Q: How does an antibody grip a surface where aromatic rings lie among acidic and basic side chains? That is the problem at this site, mostly strands and an adjoining loop, on a DUF2188 domain-containing protein from Thermococci.

The target is: MFMAEFKLRFGDRKWYVRRIIEAESLEEAEEKARRYAELMNKGEVTWELSYVIESKRPLIVGDDELKKLA

The starting antibody Fv is: VH: QVQLVQSGAEVKKPGASVKVSCKAFGYTFTKDIIHWVRQAPGQGLEWVGWIVPGSGYTNYAQKFQGRVTMTRDTSISTAYMELSRLRSDDTAVYYCAREEVWLMAFDIWGQGTMVTVSS VL: DIQMTQSPSSVSASVGDRVTIACRASESISKDLNWYQQRPGKAPQLLIYAASTLHSGVPSRFSGSGSGTDFTLTINSLQPEDFATYYCQQKFWMTYTFGGGTKLEIK

In silico complex, binder last:
């Protein structure tokens, strides 16, 4: 399991989101995260990949749960 | 126990480079982020940048862009910061710190490495 | 870049006093605000993360509050070991910024 953090921007508004990535390697997870940012950048919100890291935790269920990439 | 151990003090002349090491113990080096923070004598804390040890990906504060290089060797759980074209106002204690990614905070700090730049 | 303004820059207080330190961000950072303590000649240590959550092993006399732009660190019943410099630190939009510090001195 991997986690990616993305920088988001819309006009003057800035924030970040984190996503869980299922992959067999860091290289695969980074590629999935890059492709996801490219797809999301076709909309009005700018998405920039910040980093990908191997997750210490399994997916956490609840309101604090990180969203999983498709 | 979790700790970060840094290399010893350095004395450099203006125009030289310095490379400080930070060895991690007691946790999985690739699952958290290493930051570098400096503190000039009598001054506050100044963020220099971070490295993701798993990927080697880096992000530097704009002030240090072009002069700092952060690297790591995962086989020995060690991060490095190299600062080039040193000048007297680079004299500081340089800390490495672990960002525990779920806390989003620097929960473990190295002991610091004094770098003195003098003519 | 987000500016972090910390006040006061120094404060003199006595053992047993209550001290409040303020940190203000130039734009909203939600609860992405940490507090560190630095004793003279030592590395900083994490006190509080996520604005109000005490780090493991931190005494309950420390507390943090705030959200958005205005944050406070409160020390109830000051102890001799609390005389140190305190820093707030933000993480937002991939920038990491420390406040200028508050030096807490014995009166």
């Amino acid at each position: 399991m991997f986690m990616a953090e993305f920088k988001l921007r819309f006009g003057d508004r800035k924030w970040y989101v984190r996503r869980i990535i299922e992959a067999e390697s860091l290289e695969e997870a980074e590629e999935k995260a890059r492709r996801y940012a490219e797809l999301m950048n076709k909309g009005e919100v700018t998405w920039e990949l910040s980093y990908v890291i191997e997750s210490k935790r399994p997916l956490i269920v609840g309101d604090d749960e990180l969203k999983k990439l498709a | 126990q979790v700790q970060l151990v840094q290399s010893g003090a350095e004395v450099k002349k203006p125009g030289a480079s310095v490379k400080v090491s930070c060895k991690a113990f007691g946790y999985t080096f690739t699952k958290d982020i290493i930051h570098w923070v400096r503190q000039a004598p009598g001054q506050g804390l100044e963020w220099v940048g971070w490295i993701v040890p798993g990927s080697g990906y880096t992000n530097y504060a704009q002030k240090f862009q072009g002069r700092v290089t952060m690297t790591r060797d995962t086989s020995i759980s060690t991060a490095y910061m190299e600062l080039s074209r040193l000048r007297s106002d680079d004299t500081a204690v340089y800390y490495c710190a672990r960002e525990e990614v779920w806390l989003m905070a620097f929960d473990i700090w190295g002991q610091g490495t004094m770098v003195t730049v003098s003519s | 870049d987000i500016q972090m303004t910390q006040s006061p820059s120094s404060v003199s207080a006595s053992v047993g006093d209550r001290v409040t330190i303020a940190c203000r961000a130039s734009e909203s950072i939600s609860k992405d605000l940490n507090w560190y303590q630095q004793r003279p000649g030592k590395a900083p240590q994490l006190l509080i993360y996520a604005a109000s959550t005490l780090h493991s092993g931190v005494p309950s006399r420390f507390s943090g509050s705030g959200s958005g732009t205005d944050f406070t660190l409160t020390i109830n019943s000051l102890q001799p070991e609390d005389f140190a410099t305190y820093y707030c630190q933000q993480k937002f939009w991939m920038t990491y910024t420390f406040g200028g510090g508050t030096k807490l001195e014995i009166k």

A: It has to cover the rings while accommodating the charges around them. All structures and binding changes here are computed, not measured. H: and L: mark the antibody's heavy and light chains, each numbered sequentially, and target residues have no prefix.

Q: Assume W to S at position H:102 and F to M at position L:92 go in together. Is binding predicted to drop?

A: Yes, it is predicted to drop steeply. H:W102, in CDR-H3, lies against the target's K56, R57 and L66, while L:F92, in CDR-L3, meets K14 and W15. Both rings are lost and the variant has no reliable placement, so this round cannot divide the blame.

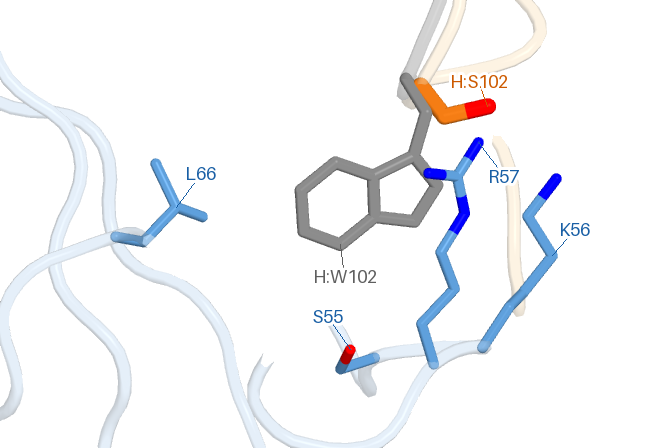
W to S at position H:102 on the earlier pose, with the old side chain gray, the new one orange, and target S55, K56, R57 and L66 blue. Dashes in these pictures mark polar contacts in a single prediction; a bond that most other predictions lack is treated as absent in the text.

Q: I need a binder at least as good as the start. Does W to M at position H:102 alone clear that bar?

A: No, it is predicted to fall far short, with no dependable binding geometry. Methionine is hydrophobic but flexible, and probably cannot replace the broad indole surface against K56, R57 and L66.

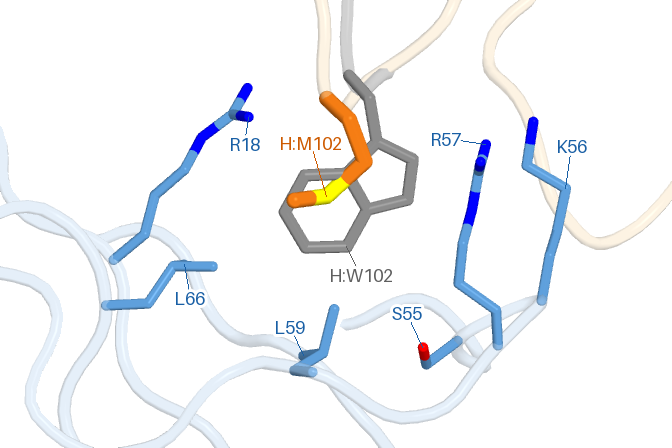
W to M at position H:102, with target residues including K56, R57 and L66.

Q: With K to D at position H:31, does the antibody still hold on as well?

A: No, its predicted hold is much poorer. H:K31, in CDR-H1, rests against E54 and K56. Aspartate might be repelled by E54 in this setting, but the modelled complex is too uncertain to show that.

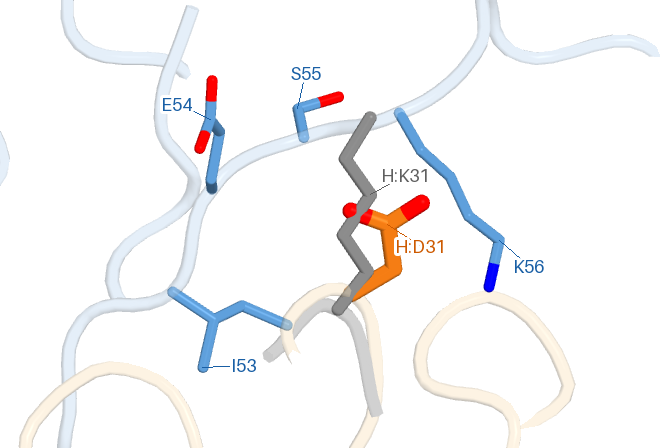
K to D at position H:31, with target I53, E54, S55 and K56.

Q: Is W to E at position H:102 predicted to strengthen or weaken binding?

A: It is predicted to weaken it greatly, and no convincing complex emerges. An acid might seem suited to K56 and R57, but their long side chains may favor a ring to lie against, and glutamate offers little to L66.

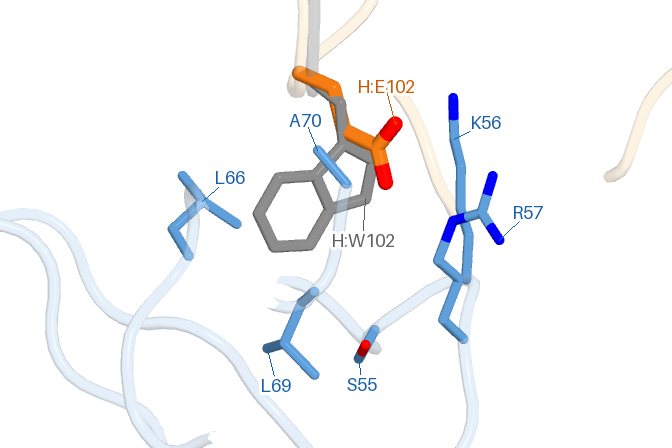
W to E at position H:102, with target residues including K56, R57 and L66.

Q: Suppose V to G at position H:52 is introduced. Should binding drop?

A: Yes, the predicted drop is large. H:V52, in CDR-H2, covers the strand residues Y51 and I53. The variant's placement is unresolved, but glycine presumably leaves that hydrophobic patch exposed and loosens the loop.

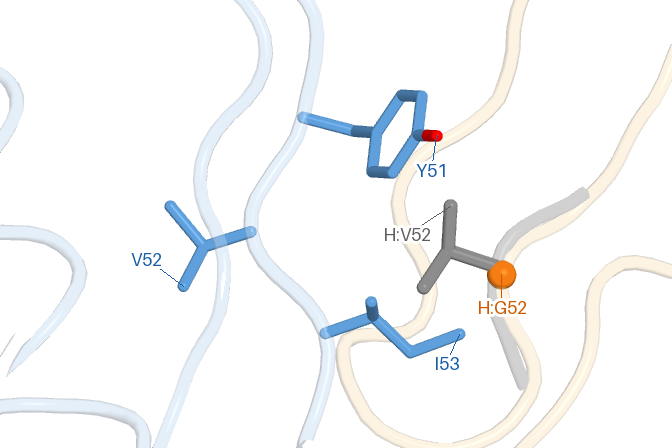
V to G at position H:52 on the earlier pose, with target Y51, V52 and I53.

Q: Does V to Y at position H:101 at least match the start?

A: No, it falls far below in the prediction. H:V101, in CDR-H3, makes a backbone hydrogen bond to R18. Tyrosine's bulk may disturb that fit, though there is no trustworthy structure to confirm it.

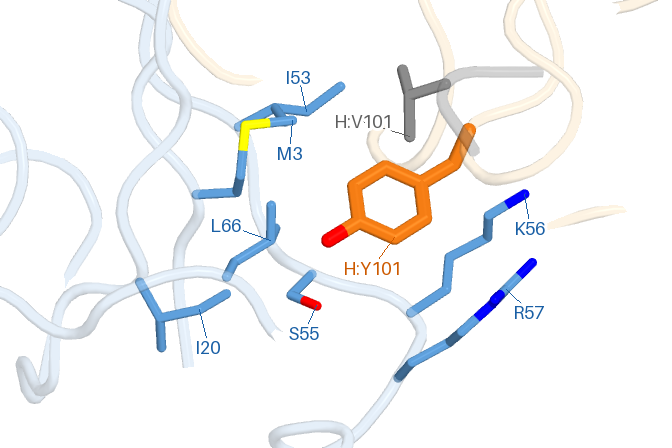
V to Y at position H:101 on the earlier pose, with target residues including M3, I20 and I53.

Q: Is the target held as well after D to N at position L:32?

A: No, the computed grip is far weaker. L:D32, in CDR-L1, touches Y16 and hydrogen-bonds to it. A carboxylate may accept that bond better than an amide, but the asparagine's contacts cannot be assigned with confidence.

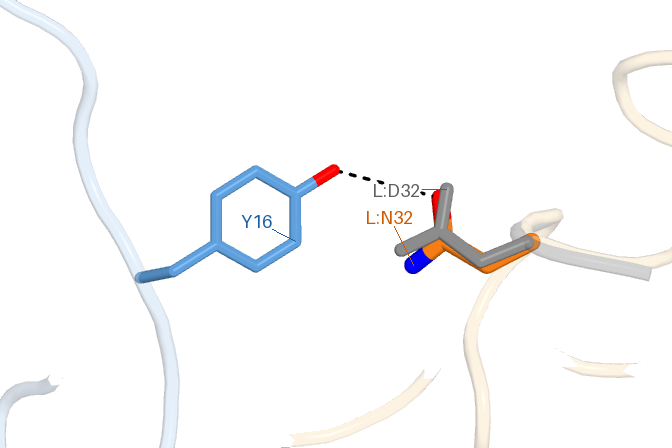
D to N at position L:32, with target Y16.

Q: Does Y to K at position H:57 strengthen or weaken binding?

A: It is predicted to strengthen it. The CDR-H2 tyrosine only grazes S50 and Y51, whereas lysine donates a hydrogen bond to the S50 backbone. That more definite contact plausibly explains the gain, and H:K57 is carried forward.

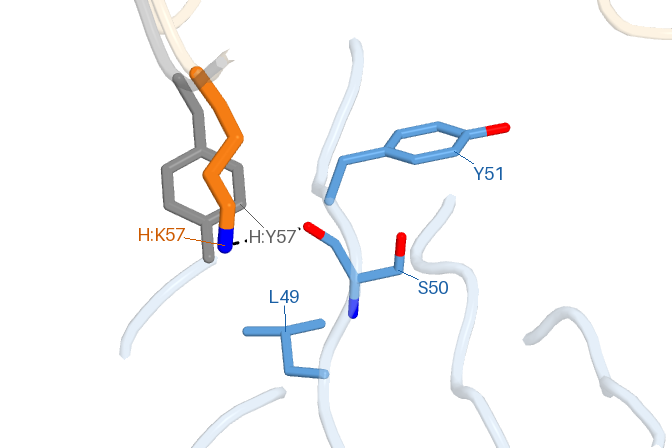
Y to K at position H:57, with target L49, S50 and Y51.

Q: Assume that design takes K to D at position H:31 and M to A at position L:94. Is binding predicted to fall?

A: No, it is predicted to rise, and both mutations are kept. H:D31 only brushes the stretch from I53 to R57, where lysine leans on E54 and K56. In CDR-L3, L:A94 retains methionine's contact with K7 but gives up E5 and Y51. Meanwhile H:D32 and H:E100 switch their salt bridges from K56 to R57, which also comes near the like-charged H:R98.

The same H:31 mutation does badly alone on the start, so context seems to matter. This round cannot separate the two mutations, or show whether H:K57 helps accommodate them.

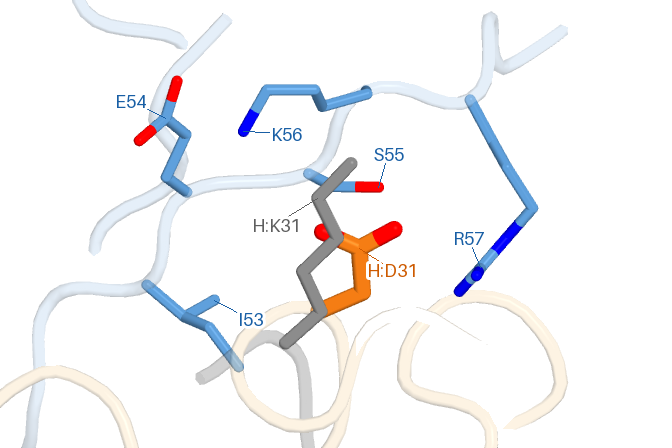
K to D at position H:31, with target I53, E54, S55, K56 and R57.

Q: I need to equal the best design so far. Does D to N at position H:32 manage that?

A: Yes, it is predicted to surpass it, and the mutation stays. This CDR-H1 residue loses its salt bridge to R57 and now just skims I53 and S55. However, the close approach of H:R98 to R57 also disappears. Relief of that repulsion, or the lower cost of burying a neutral group, may outweigh the lost bridge.

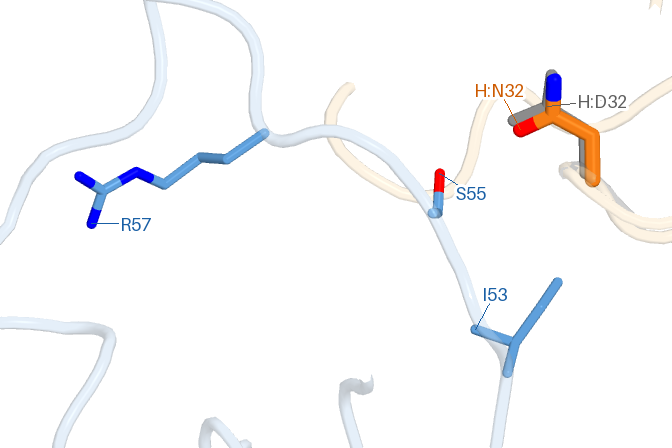
D to N at position H:32, with target I53, S55 and R57.

Q: Does the antibody hold on as well with I to L at position H:33?

A: Yes, about as well in the prediction. Both side chains sit against Y51 from CDR-H1, so this contact appears to tolerate either branching pattern. Isoleucine is retained.

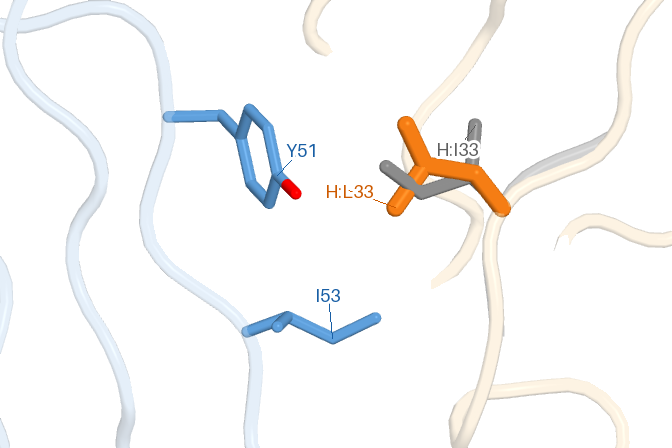
I to L at position H:33, with target Y51 and I53.

Q: Is L to W at position H:103 expected to strengthen or weaken binding?

A: Neither, as predicted binding stays about level. This CDR-H3 position makes no lasting target contact with either residue, so the larger ring seems to add nothing. Leucine stays.

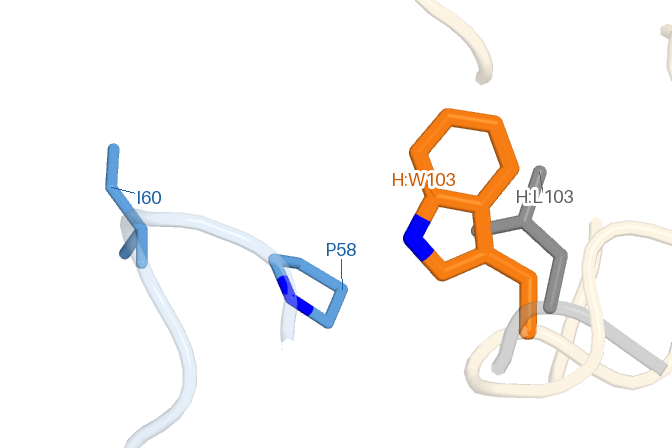
L to W at position H:103, with target P58 and I60.

Q: Suppose W to I at position H:102 goes in. Does predicted binding drop?

A: Yes, it is predicted to drop sharply. In the best design so far, tryptophan contacts M3, I20, S55, R57, P58 and L66, and hydrogen-bonds to S55. Isoleucine yields no reliable complex, probably because it lacks both the reach and the side-chain donor.

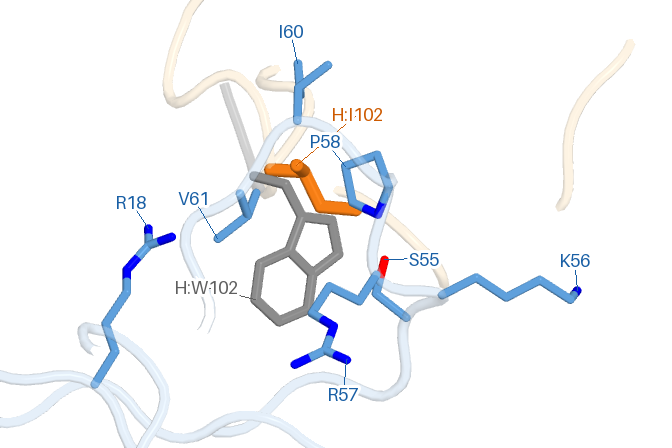
W to I at position H:102 on the earlier pose, with target residues including S55, R57 and P58.

Q: Does D to N at position H:31 measure up to the best design so far?

A: Yes, it exceeds it in predicted binding and is carried forward. Both residues make a backbone hydrogen bond to S55, so the contacts do not explain the gain. Removing a negative charge near E54 is one possibility.

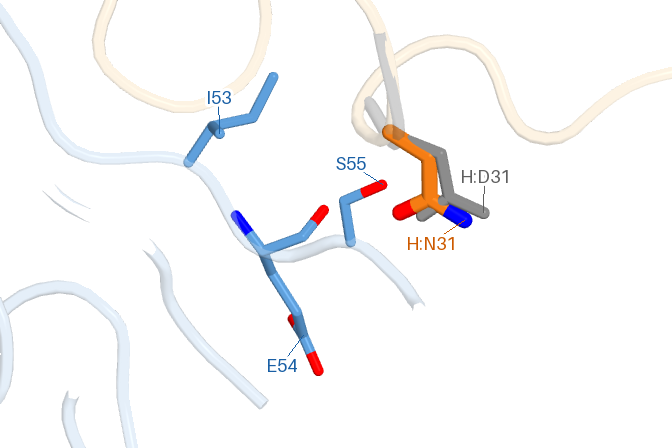
D to N at position H:31, with target I53, E54 and S55.

Q: Does this updated design hold on as well with W to M at position H:102?

A: No, it is predicted to hold far less well. Tryptophan nestles among M1, M3, L66 and the loop from S55 to P58, hydrogen-bonding to S55 and the K56 backbone. With methionine, the antibody is modelled in a different orientation, where H:M102 meets R13 and W15. This suggests that the indole helps fix the whole binding mode.

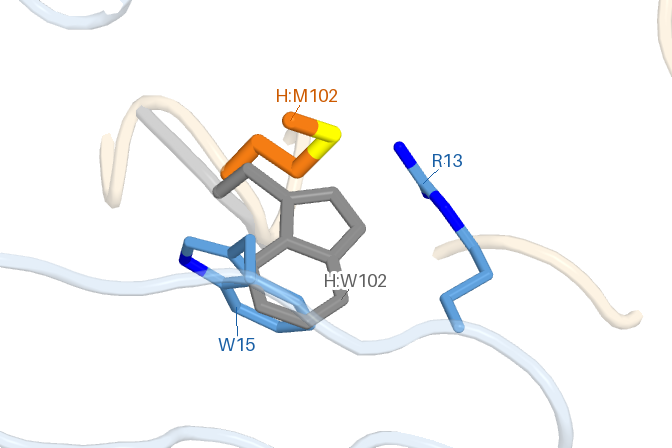
W to M at position H:102, with the earlier binder laid onto the new pose beside target R13 and W15.

Q: Which design is best overall?

A: It is the one carrying H:N31, H:N32, H:K57 and L:A94. Its predicted binding is far better than the start's, and its interface is modelled with confidence.

Its sequence is: VH: QVQLVQSGAEVKKPGASVKVSCKAFGYTFTNNIIHWVRQAPGQGLEWVGWIVPGSGKTNYAQKFQGRVTMTRDTSISTAYMELSRLRSDDTAVYYCAREEVWLMAFDIWGQGTMVTVSS VL: DIQMTQSPSSVSASVGDRVTIACRASESISKDLNWYQQRPGKAPQLLIYAASTLHSGVPSRFSGSGSGTDFTLTINSLQPEDFATYYCQQKFWATYTFGGGTKLEIK

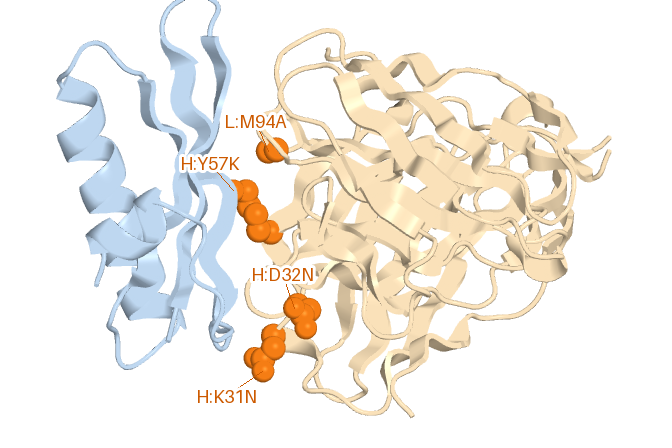
The final complex, with the target pale blue, the binder pale orange, and side chains that differ from the start as orange spheres.

Q: What does this target want from a binder?

A: The predictions favor tryptophan at H:102, against the S55 to P58 loop, over every replacement tried. They favor hydrophobic cover for Y51, supplied by H:V52, H:W50 and isoleucine or leucine at H:33, with H:K57 bonding to the S50 backbone nearby. Y16 is best served by aspartate at L:32.

The modelled interface also has H:M104 against Y16 and R18, L:K91 paired with E5, and the rings of L:F92 and L:W93 against K14, though no round isolates these. Alanine suffices at L:94.

At H:31 and H:32, the predictions prefer neutral asparagine to aspartate, even at the cost of a salt bridge. They give no reward for extra bulk at H:103, and they argue against glycine at H:52, tyrosine at H:101, asparagine at L:32 and giving up the indole at H:102.